Scientist: This site mixes a cluster of arginines, scattered acidic groups and a greasy patch around a tryptophan. How does one binder satisfy them all? The target is a LuxR C-terminal-related transcriptional regulator from Kitasatospora, possibly just one domain, and the binder is a nanobody, each numbered sequentially along its chain.

The target is: MDVTEPAVASRELTDHERRILRHVAAGGTNPAIAQHLYLSVDTVKSTLHSACQKLGARNRAHAVALAAQWGFITLDHVVPVLRL

The starting nanobody is: DVQLVESGGGVVQPGGSLRLSCVASGYISRFYNMGWYRQAPGKEREKVAHITSRGTTYYADSAKGRFTISRDESKNTVYLQMNSLRPEDTAAYYCRALDDYEFKTYWGQGTLVTVSS

Predicted complex (target, then binder):
Amino acid sequence: MDVTEPAVASRELTDHERRILRHVAAGGTNPAIAQHLYLSVDTVKSTLHSACQKLGARNRAHAVALAAQWGFITLDHVVPVLRL
Amino acid sequence: DVQLVESGGGVVQPGGSLRLSCVASGYISRFYNMGWYRQAPGKEREKVAHITSRGTTYYADSAKGRFTISRDESKNTVYLQMNSLRPEDTAAYYCRALDDYEFKTYWGQGTLVTVSS
């Protein structure tokens, strides 16, 4: 196996990063997350950037998948909000 | 007001075994991920193992086949059974818990493991 986990493990996500990624997983946009958490949009963006760098993620969708795979967040609470 | 208290560290010879325990002051069911990290002097803290509330486990390559993580909800405890210990396993071992409700990481104070030849 060529992908090692040690770099991700040694650079633990902060509580703030995990919280924001959880809202991304729930479908939140940066402005919606900022409003919900009483943060600036710039803070949400910089936090997501940091999380992506720590996870080696290409974008926020990839970051959510990697964070869940490595146990930094759980997806157990993610539910659809759209009715079909 | 969550506290994690590790125990079970000590000095052992190579090839020996130790069982680490991490007792939580609150219900461990609130933590969706609990695990063990270690840090040798002058090195970065590294993950050893974790176990999720669903029972899924992960082991670092250095731990696979030698260490076993488990959790006991009734005792609010997470264990790390360490077998076939080597001098390079010498480190401070820390329990870590991830709280889904408050999105917080909790760390124990650590327990020392020394494997000396």

Colleague: It has to match charges while covering nonpolar surface. Every structure and binding outcome here is computed, and none is measured.

Scientist: What happens to the starting design with p.Tyr32Trp, p.Arg54Glu and p.Asp99Ala?

Colleague: It comes out behind in the prediction, with no reliable placement. Binder Tyr32, in CDR1, had hydrogen-bonded to target Arg18 and lain along target Gly71 to Thr74, where tryptophan may be too bulky. Glutamate at CDR2 position 54 could repel target Asp76, the arginine's salt-bridge partner. Binder Asp99 made little contact.

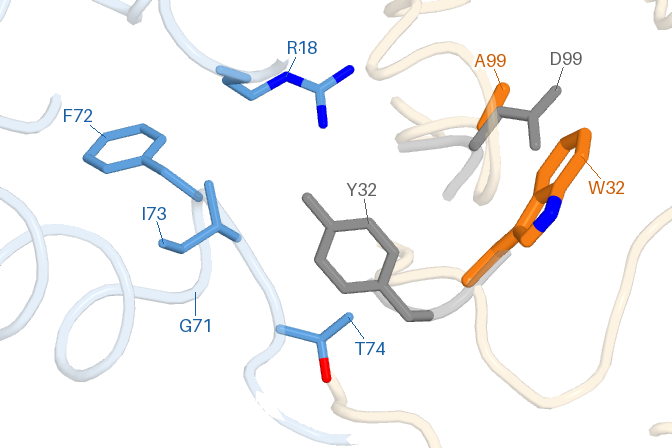
Changes p.Tyr32Trp and p.Asp99Ala are overlaid on the earlier pose near target Arg18 and Gly71 to Thr74, with old side chains gray, new ones orange and target residues blue. These views use one predicted model apiece and draw its polar contacts as dashes; the discussion ignores those that don't recur across predictions.

Scientist: And p.Tyr32Val with p.Lys104Arg?

Colleague: That pair is predicted to stabilize the complex and becomes the current lead. Valine gives up the tyrosine's hydrogen bonds but still touches target Gly71, Ile73 and Thr74. In CDR3, Arg104 bonds through its backbone to target Arg18, which lysine only grazed. The nanobody shifts, bringing its Asn33 and His50 against target Trp70, so a smaller residue 32 may permit better seating.

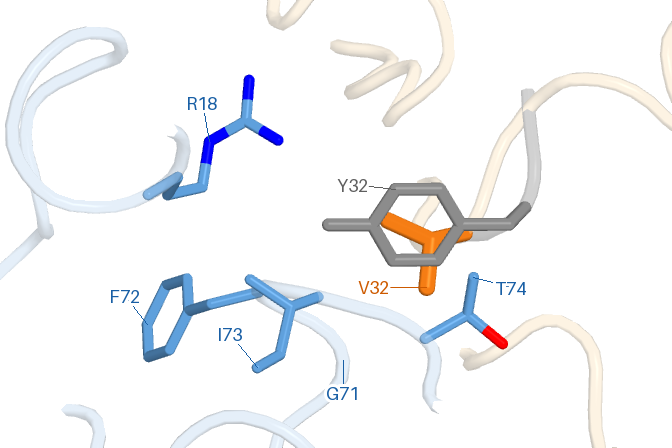
Change p.Tyr32Val is shown beside target Arg18 and Gly71 to Thr74.

Scientist: What about p.Asn33His and p.Arg96Ser?

Colleague: They come out far behind in the prediction, and the docking becomes uncertain. Binder Asn33 had hydrogen-bonded to the backbone of target Trp70 and Gly71, a geometry histidine may not match. Serine cannot reproduce the salt bridge from CDR3 Arg96 to target Glu12.

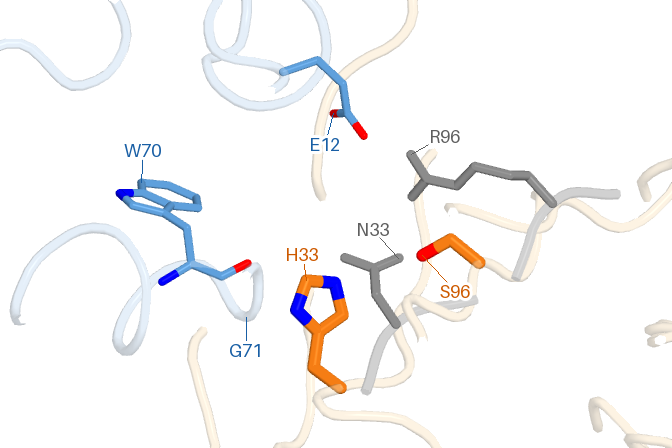
Changes p.Asn33His and p.Arg96Ser appear with target Glu12, Trp70 and Gly71.

Scientist: How do p.Phe103Tyr and p.Arg104Asn fare?

Colleague: They are predicted to destabilize the complex. Tyrosine rests against target Arg18, Arg19 and Arg22 as phenylalanine did, and both new residues make backbone bonds to that Arg18. Binder Asp100 loses its backbone bond to target Arg22, but the contacts otherwise explain little.

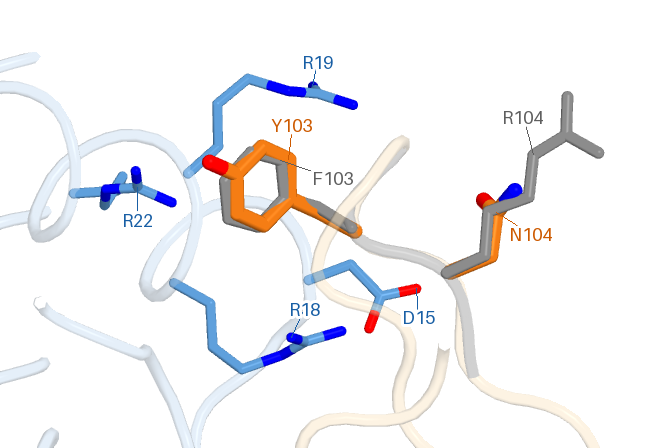
Changes p.Phe103Tyr and p.Arg104Asn are drawn with target Asp15, Arg18, Arg19 and Arg22.

Scientist: Suppose the step is p.Tyr58Phe with p.Phe103Asp?

Colleague: It falls behind in the prediction. Binder Phe58, in CDR2, still meets target Trp70, and Asp103 forms salt bridges with target Arg19 and Arg22. However, it covers less of the arginine cluster, binder Asp100 loses its own bridge, and binder Asn33 and His50 lose contacts with target Trp70. Covering the arginines' hydrocarbon stems may matter more than pairing with their charges.

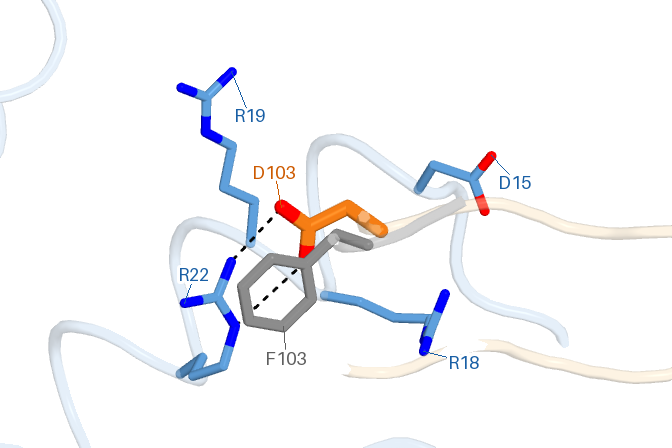
Change p.Phe103Asp is shown among target Asp15, Arg18, Arg19 and Arg22.

Scientist: What do p.Arg96Phe and p.Leu98Ser do?

Colleague: They are predicted to destabilize the complex greatly, leaving no dependable pose. Phenylalanine has no charge to offer target Glu12, and serine removes the CDR3 leucine that nestled against target Arg18 and Phe72. Either loss could be responsible.

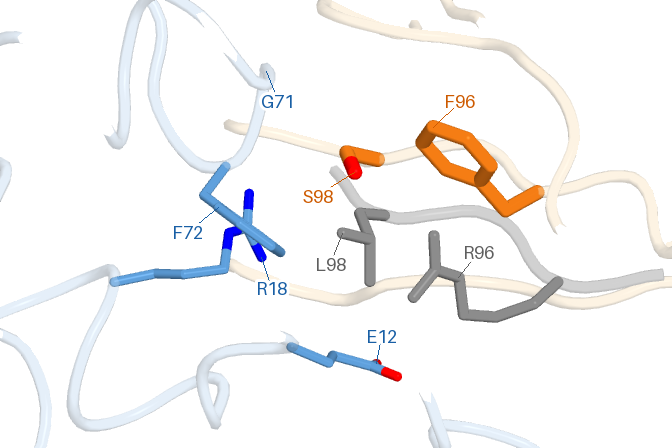
Changes p.Arg96Phe and p.Leu98Ser appear near target Glu12, Arg18 and Phe72.

Scientist: And p.Val32Ile with p.Arg96Ile?

Colleague: This variant comes out behind in the prediction. Binder Ile32 keeps valine's contacts and adds target Phe72, whereas Ile96 makes no lasting contact at all. The missing salt bridge to target Glu12 is the likelier cause.

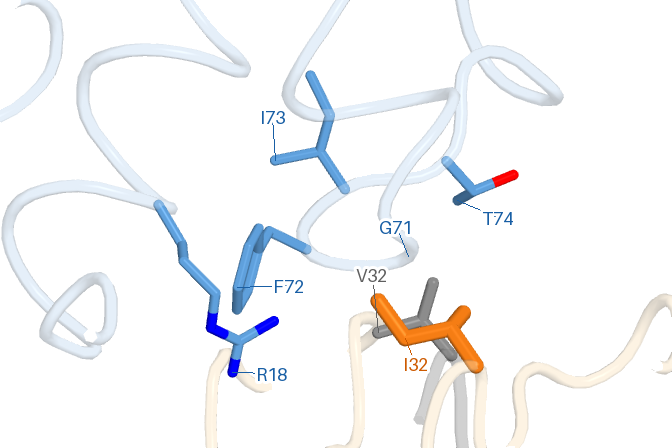
Change p.Val32Ile is drawn against target Arg18 and Gly71 to Thr74.

Scientist: What follows from p.Thr56Ser, p.Tyr58Ser and p.Phe103Met?

Colleague: They come out about level in the prediction, so the current lead stays. Binder position 56 remains clear of the target, Ser58 still touches target Trp70, and Met103 covers the same arginines as phenylalanine. Binder Asn33 loses its bond to target Gly71, and binder Lys47 its bridge to target Glu12. Neither aromatic ring seems essential.

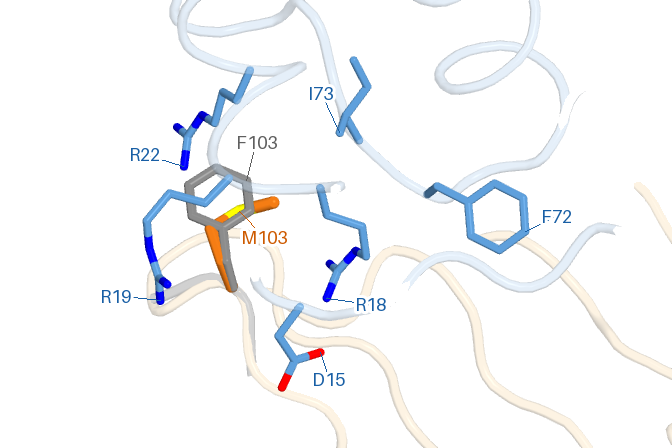
Change p.Phe103Met is shown near target Arg18, Arg19 and Arg22, with the old binder overlaid on the new pose.

Scientist: How about p.Val32Tyr and p.Leu98Asn?

Colleague: The prediction puts them far behind, without a trustworthy placement. Tyrosine restores bulk where valine met the target's Gly71 loop, and asparagine puts a polar amide where leucine touched target Arg18 and Phe72. Since the starting design docks with Tyr32, I suspect the leucine's loss more.

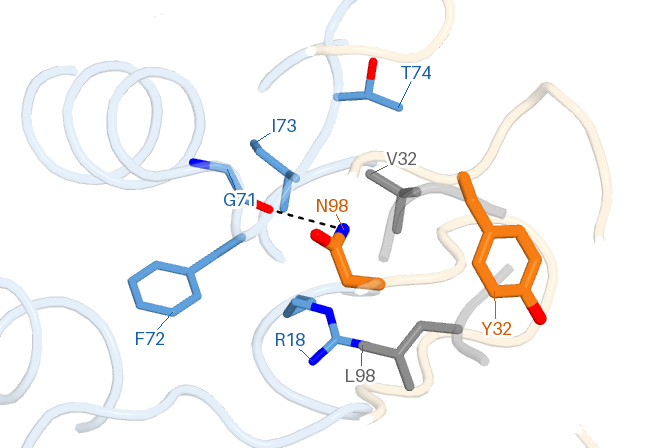
Changes p.Val32Tyr and p.Leu98Asn appear with target Arg18 and Gly71 to Thr74.

Scientist: What of p.Val32Pro, p.His50Leu and p.Phe103Met?

Colleague: Together they come out ahead in the prediction and become the current lead. Proline touches target Gly71 and Thr74 but drops valine's contact with Ile73, which Met103 now reaches alongside the arginines. Leucine takes over from histidine against target Trp70, and the pose shifts so that binder Thr52 and Thr56 join it. Some polar contacts go, including binder Asp100's bridge to target Arg22. Better nonpolar fit may compensate, though no single change can be credited.

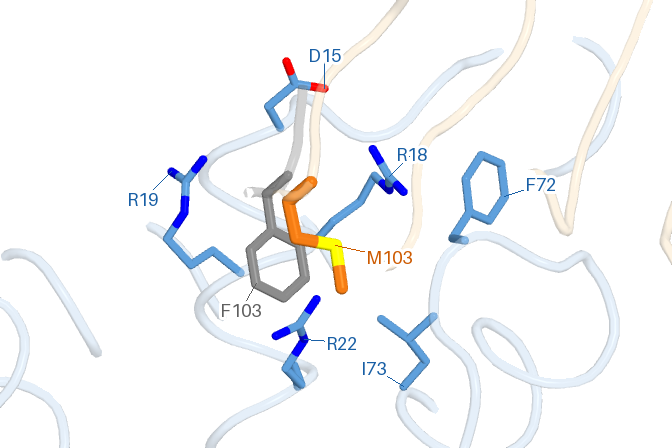
Change p.Phe103Met is drawn with target Arg18, Arg19, Arg22 and Ile73.

Scientist: Where do p.Asn33Leu, p.Tyr58Gly and p.Leu98Gly land?

Colleague: They land far behind in the prediction, with the docking unresolved. Leucine's side chain cannot make asparagine's bond to the backbone of target Trp70. The glycines remove side chains that met target Ala9 and Trp70 from position 58, and target Arg18 and Phe72 from position 98.

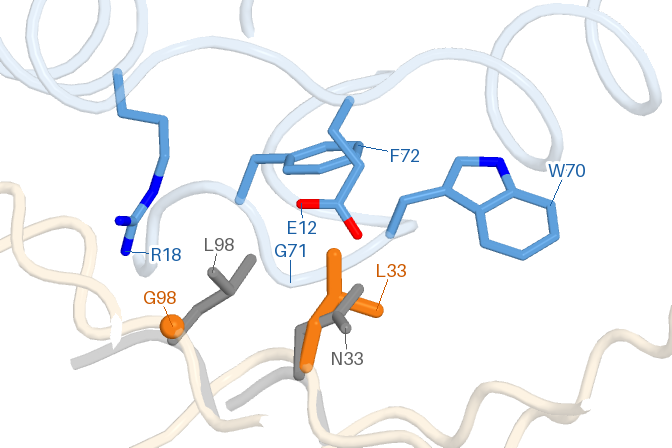
Changes p.Asn33Leu and p.Leu98Gly are overlaid on the earlier pose near target Arg18, Trp70, Gly71 and Phe72.

Scientist: And p.Tyr58Phe, p.Asp100Tyr and p.Thr105Val?

Colleague: A large destabilization of the complex is predicted, and no credible pose emerges. Binder Asp100 had hydrogen-bonded to target Thr74, where tyrosine may be crowded. Valine resembles threonine in shape but lacks the hydroxyl for bonding to target Asp15. Removing the hydroxyl at position 58, beside target Trp70, looks milder.

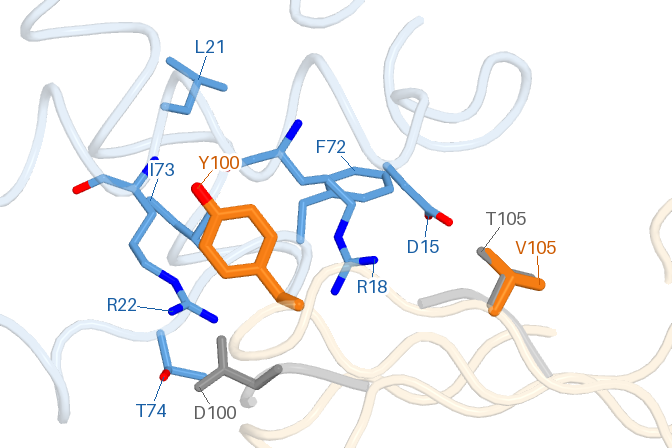
Changes p.Asp100Tyr and p.Thr105Val are overlaid on the earlier pose near target Asp15, Arg22 and Thr74.

Scientist: What happens with p.Arg96Lys and p.Leu98Phe?

Colleague: They come out far behind in the prediction, with no settled placement, although charge and greasiness are conserved. Lysine may not match arginine's reach to target Glu12, or phenylalanine may not fit leucine's space by target Arg18 and Phe72.

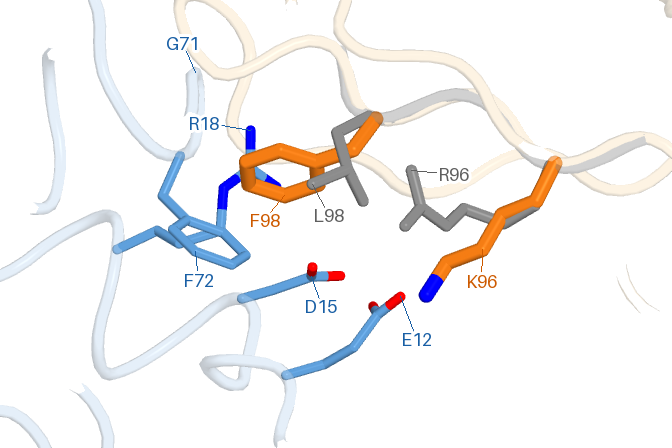
Changes p.Arg96Lys and p.Leu98Phe are overlaid on the earlier pose near target Glu12, Arg18 and Phe72.

Scientist: How do p.Arg54Asp and p.Arg96Phe compare?

Colleague: They are predicted to destabilize the complex severely, and its arrangement becomes doubtful. Binder Arg54 only brushes target Gln69 in the current lead, which points toward the lost bridge between position 96 and target Glu12, though the charge reversal could contribute.

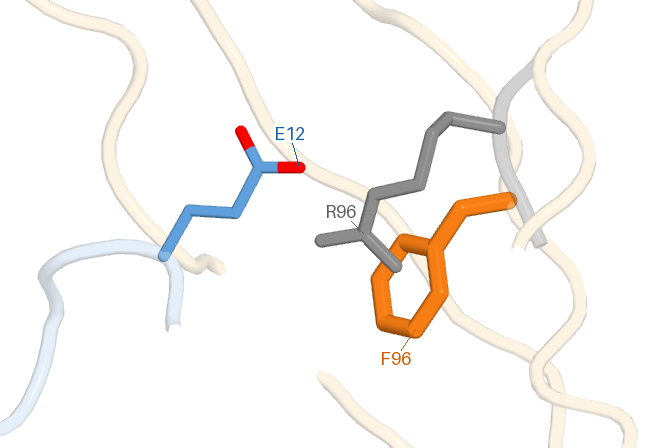
Change p.Arg96Phe is shown with target Glu12.

Scientist: What about p.Asn33Tyr with p.Glu102Gly?

Colleague: That step finishes far behind in the prediction, lacking a convincing pose. Binder Asn33 sat against target Gly71 while bonding to the neighboring Trp70 backbone, probably leaving little room for a ring. Binder Glu102 only skimmed target Arg19, but glycine could loosen CDR3.

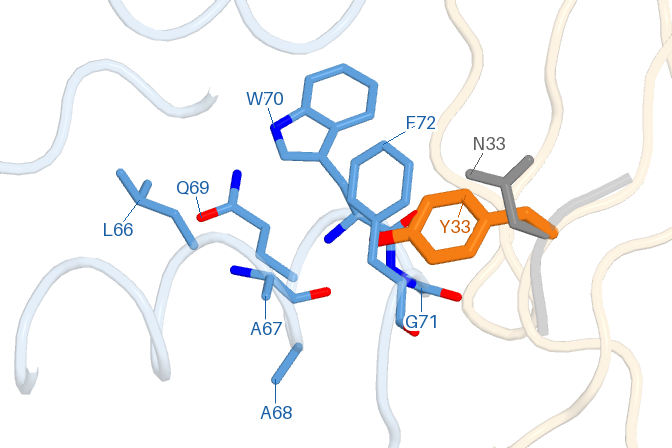
Change p.Asn33Tyr is overlaid on the earlier pose beside target Leu66 to Phe72.

Scientist: And p.Tyr58Ser with p.Glu102Phe?

Colleague: These are predicted to stabilize the complex, and both enter the current lead. Serine lets go of target Ala9 but keeps Trp70. Phe102 gains a backbone bond to target Arg19, so its ring may act through loop shape. The contacts explain this only partly, since binder Tyr101 loses a backbone bond to target Arg22 and binder Arg104 approaches the like-charged target Arg19.

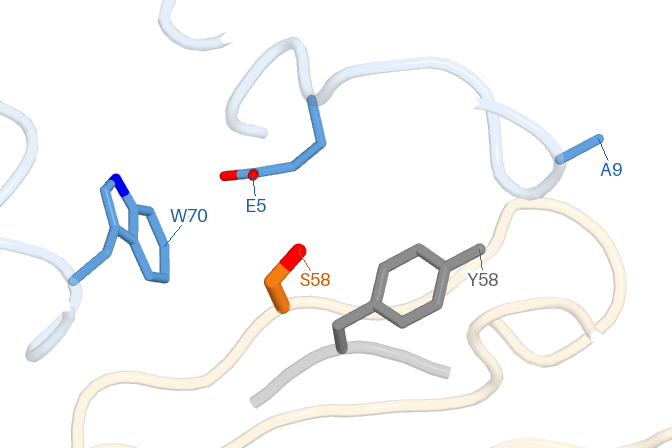
Change p.Tyr58Ser is drawn with target Glu5, Ala9 and Trp70.

Scientist: What do p.Thr56Ile and p.Arg104Gln bring?

Colleague: They put the design far behind in the prediction, with no reliable docking. Glutamine should relieve repulsion from target Arg19, so the old contacts offer no clear explanation. Isoleucine might crowd target Trp70, which threonine touched, or binder Arg104 might support its own loop.

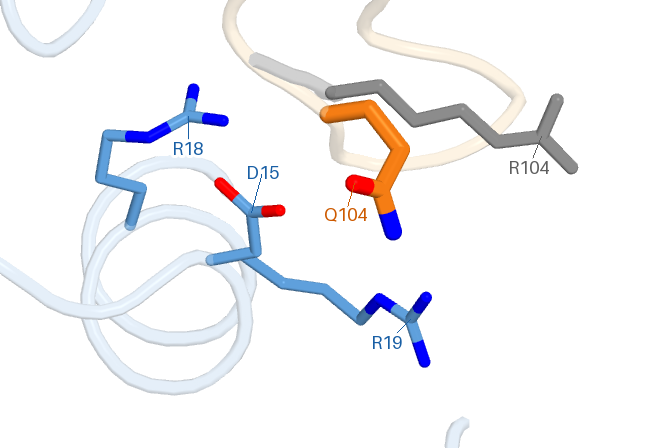
Change p.Arg104Gln appears near target Asp15, Arg18 and Arg19.

Scientist: How does the design respond to p.Arg30Glu and p.Phe102Leu?

Colleague: The pair is predicted to destabilize the complex sharply, leaving the pose uncertain. Binder Arg30, in CDR1, had formed a salt bridge with target Asp76, which glutamate would probably repel. Leucine could in principle keep position 102's backbone bond to target Arg19, so the charge reversal is more suspect.

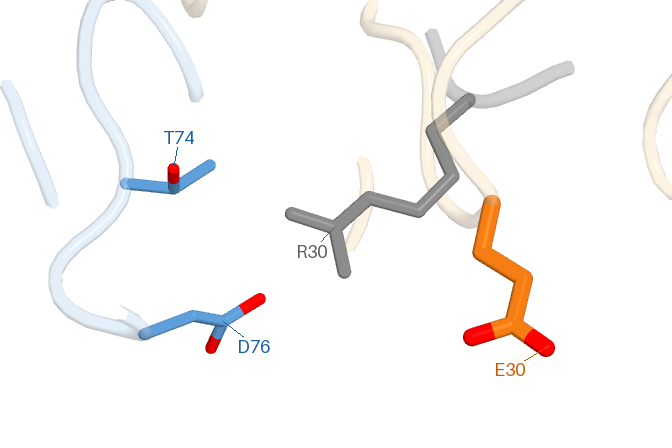
Change p.Arg30Glu is overlaid on the earlier pose near target Thr74 and Asp76.

Scientist: And p.Leu98Gln with p.Thr105Ser?

Colleague: They come out far behind in the prediction, and no placement is dependable. Serine retains a hydroxyl that could bond to target Asp15, whereas glutamine brings polarity to the leucine's seat against target Arg18 and Phe72. That seems the more disruptive change.

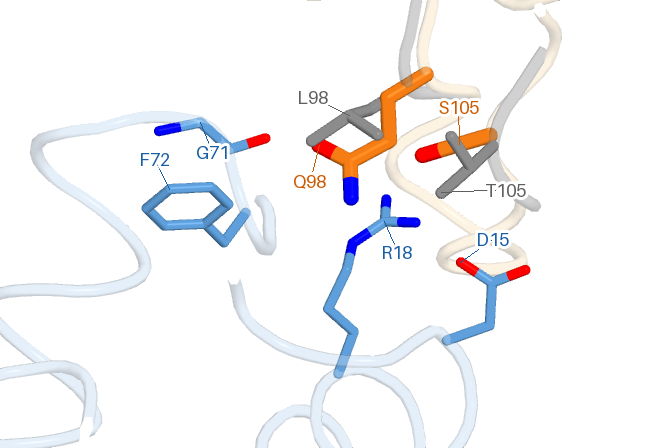
Changes p.Leu98Gln and p.Thr105Ser are overlaid on the earlier pose near target Asp15, Arg18 and Phe72.

Scientist: Which design is best overall?

Colleague: The one carrying p.Tyr32Pro, p.His50Leu, p.Tyr58Ser, p.Glu102Phe, p.Phe103Met and p.Lys104Arg. It comes out far ahead of the start in the prediction, although its modelled interface is only moderately certain.

Its sequence is: DVQLVESGGGVVQPGGSLRLSCVASGYISRFPNMGWYRQAPGKEREKVALITSRGTTSYADSAKGRFTISRDESKNTVYLQMNSLRPEDTAAYYCRALDDYFMRTYWGQGTLVTVSS

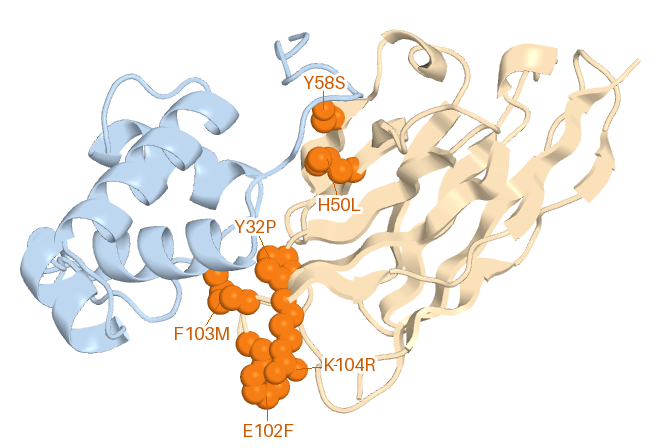
The whole final complex shows the target in pale blue and the binder in pale orange, with side chains that differ from the start as orange spheres.

Scientist: So what does this target want from a binder?

Colleague: The predictions favor keeping binder Arg96 opposite target Glu12, Leu98 against target Arg18 and Phe72, and Asn33 at the backbone of target Trp70. Every variant replacing any of these falls behind, though always alongside other changes. With thinner evidence, they favor Arg30 facing target Asp76, and Asp100 and Thr105 hydrogen-bonding to target Thr74 and Asp15, respectively.

They also favor a compact residue 32 against the target's Gly71 loop, modest side chains at binder positions 50, 52, 56 and 58 around target Trp70, and a nonpolar residue 103, such as methionine, across the target's arginine stems, with the nearby CDR3 backbone supplying hydrogen bonds. They argue against bulk at position 33, polar or bulkier replacements at 98, acids facing target Asp76, and trading nonpolar cover at 103 for salt bridges.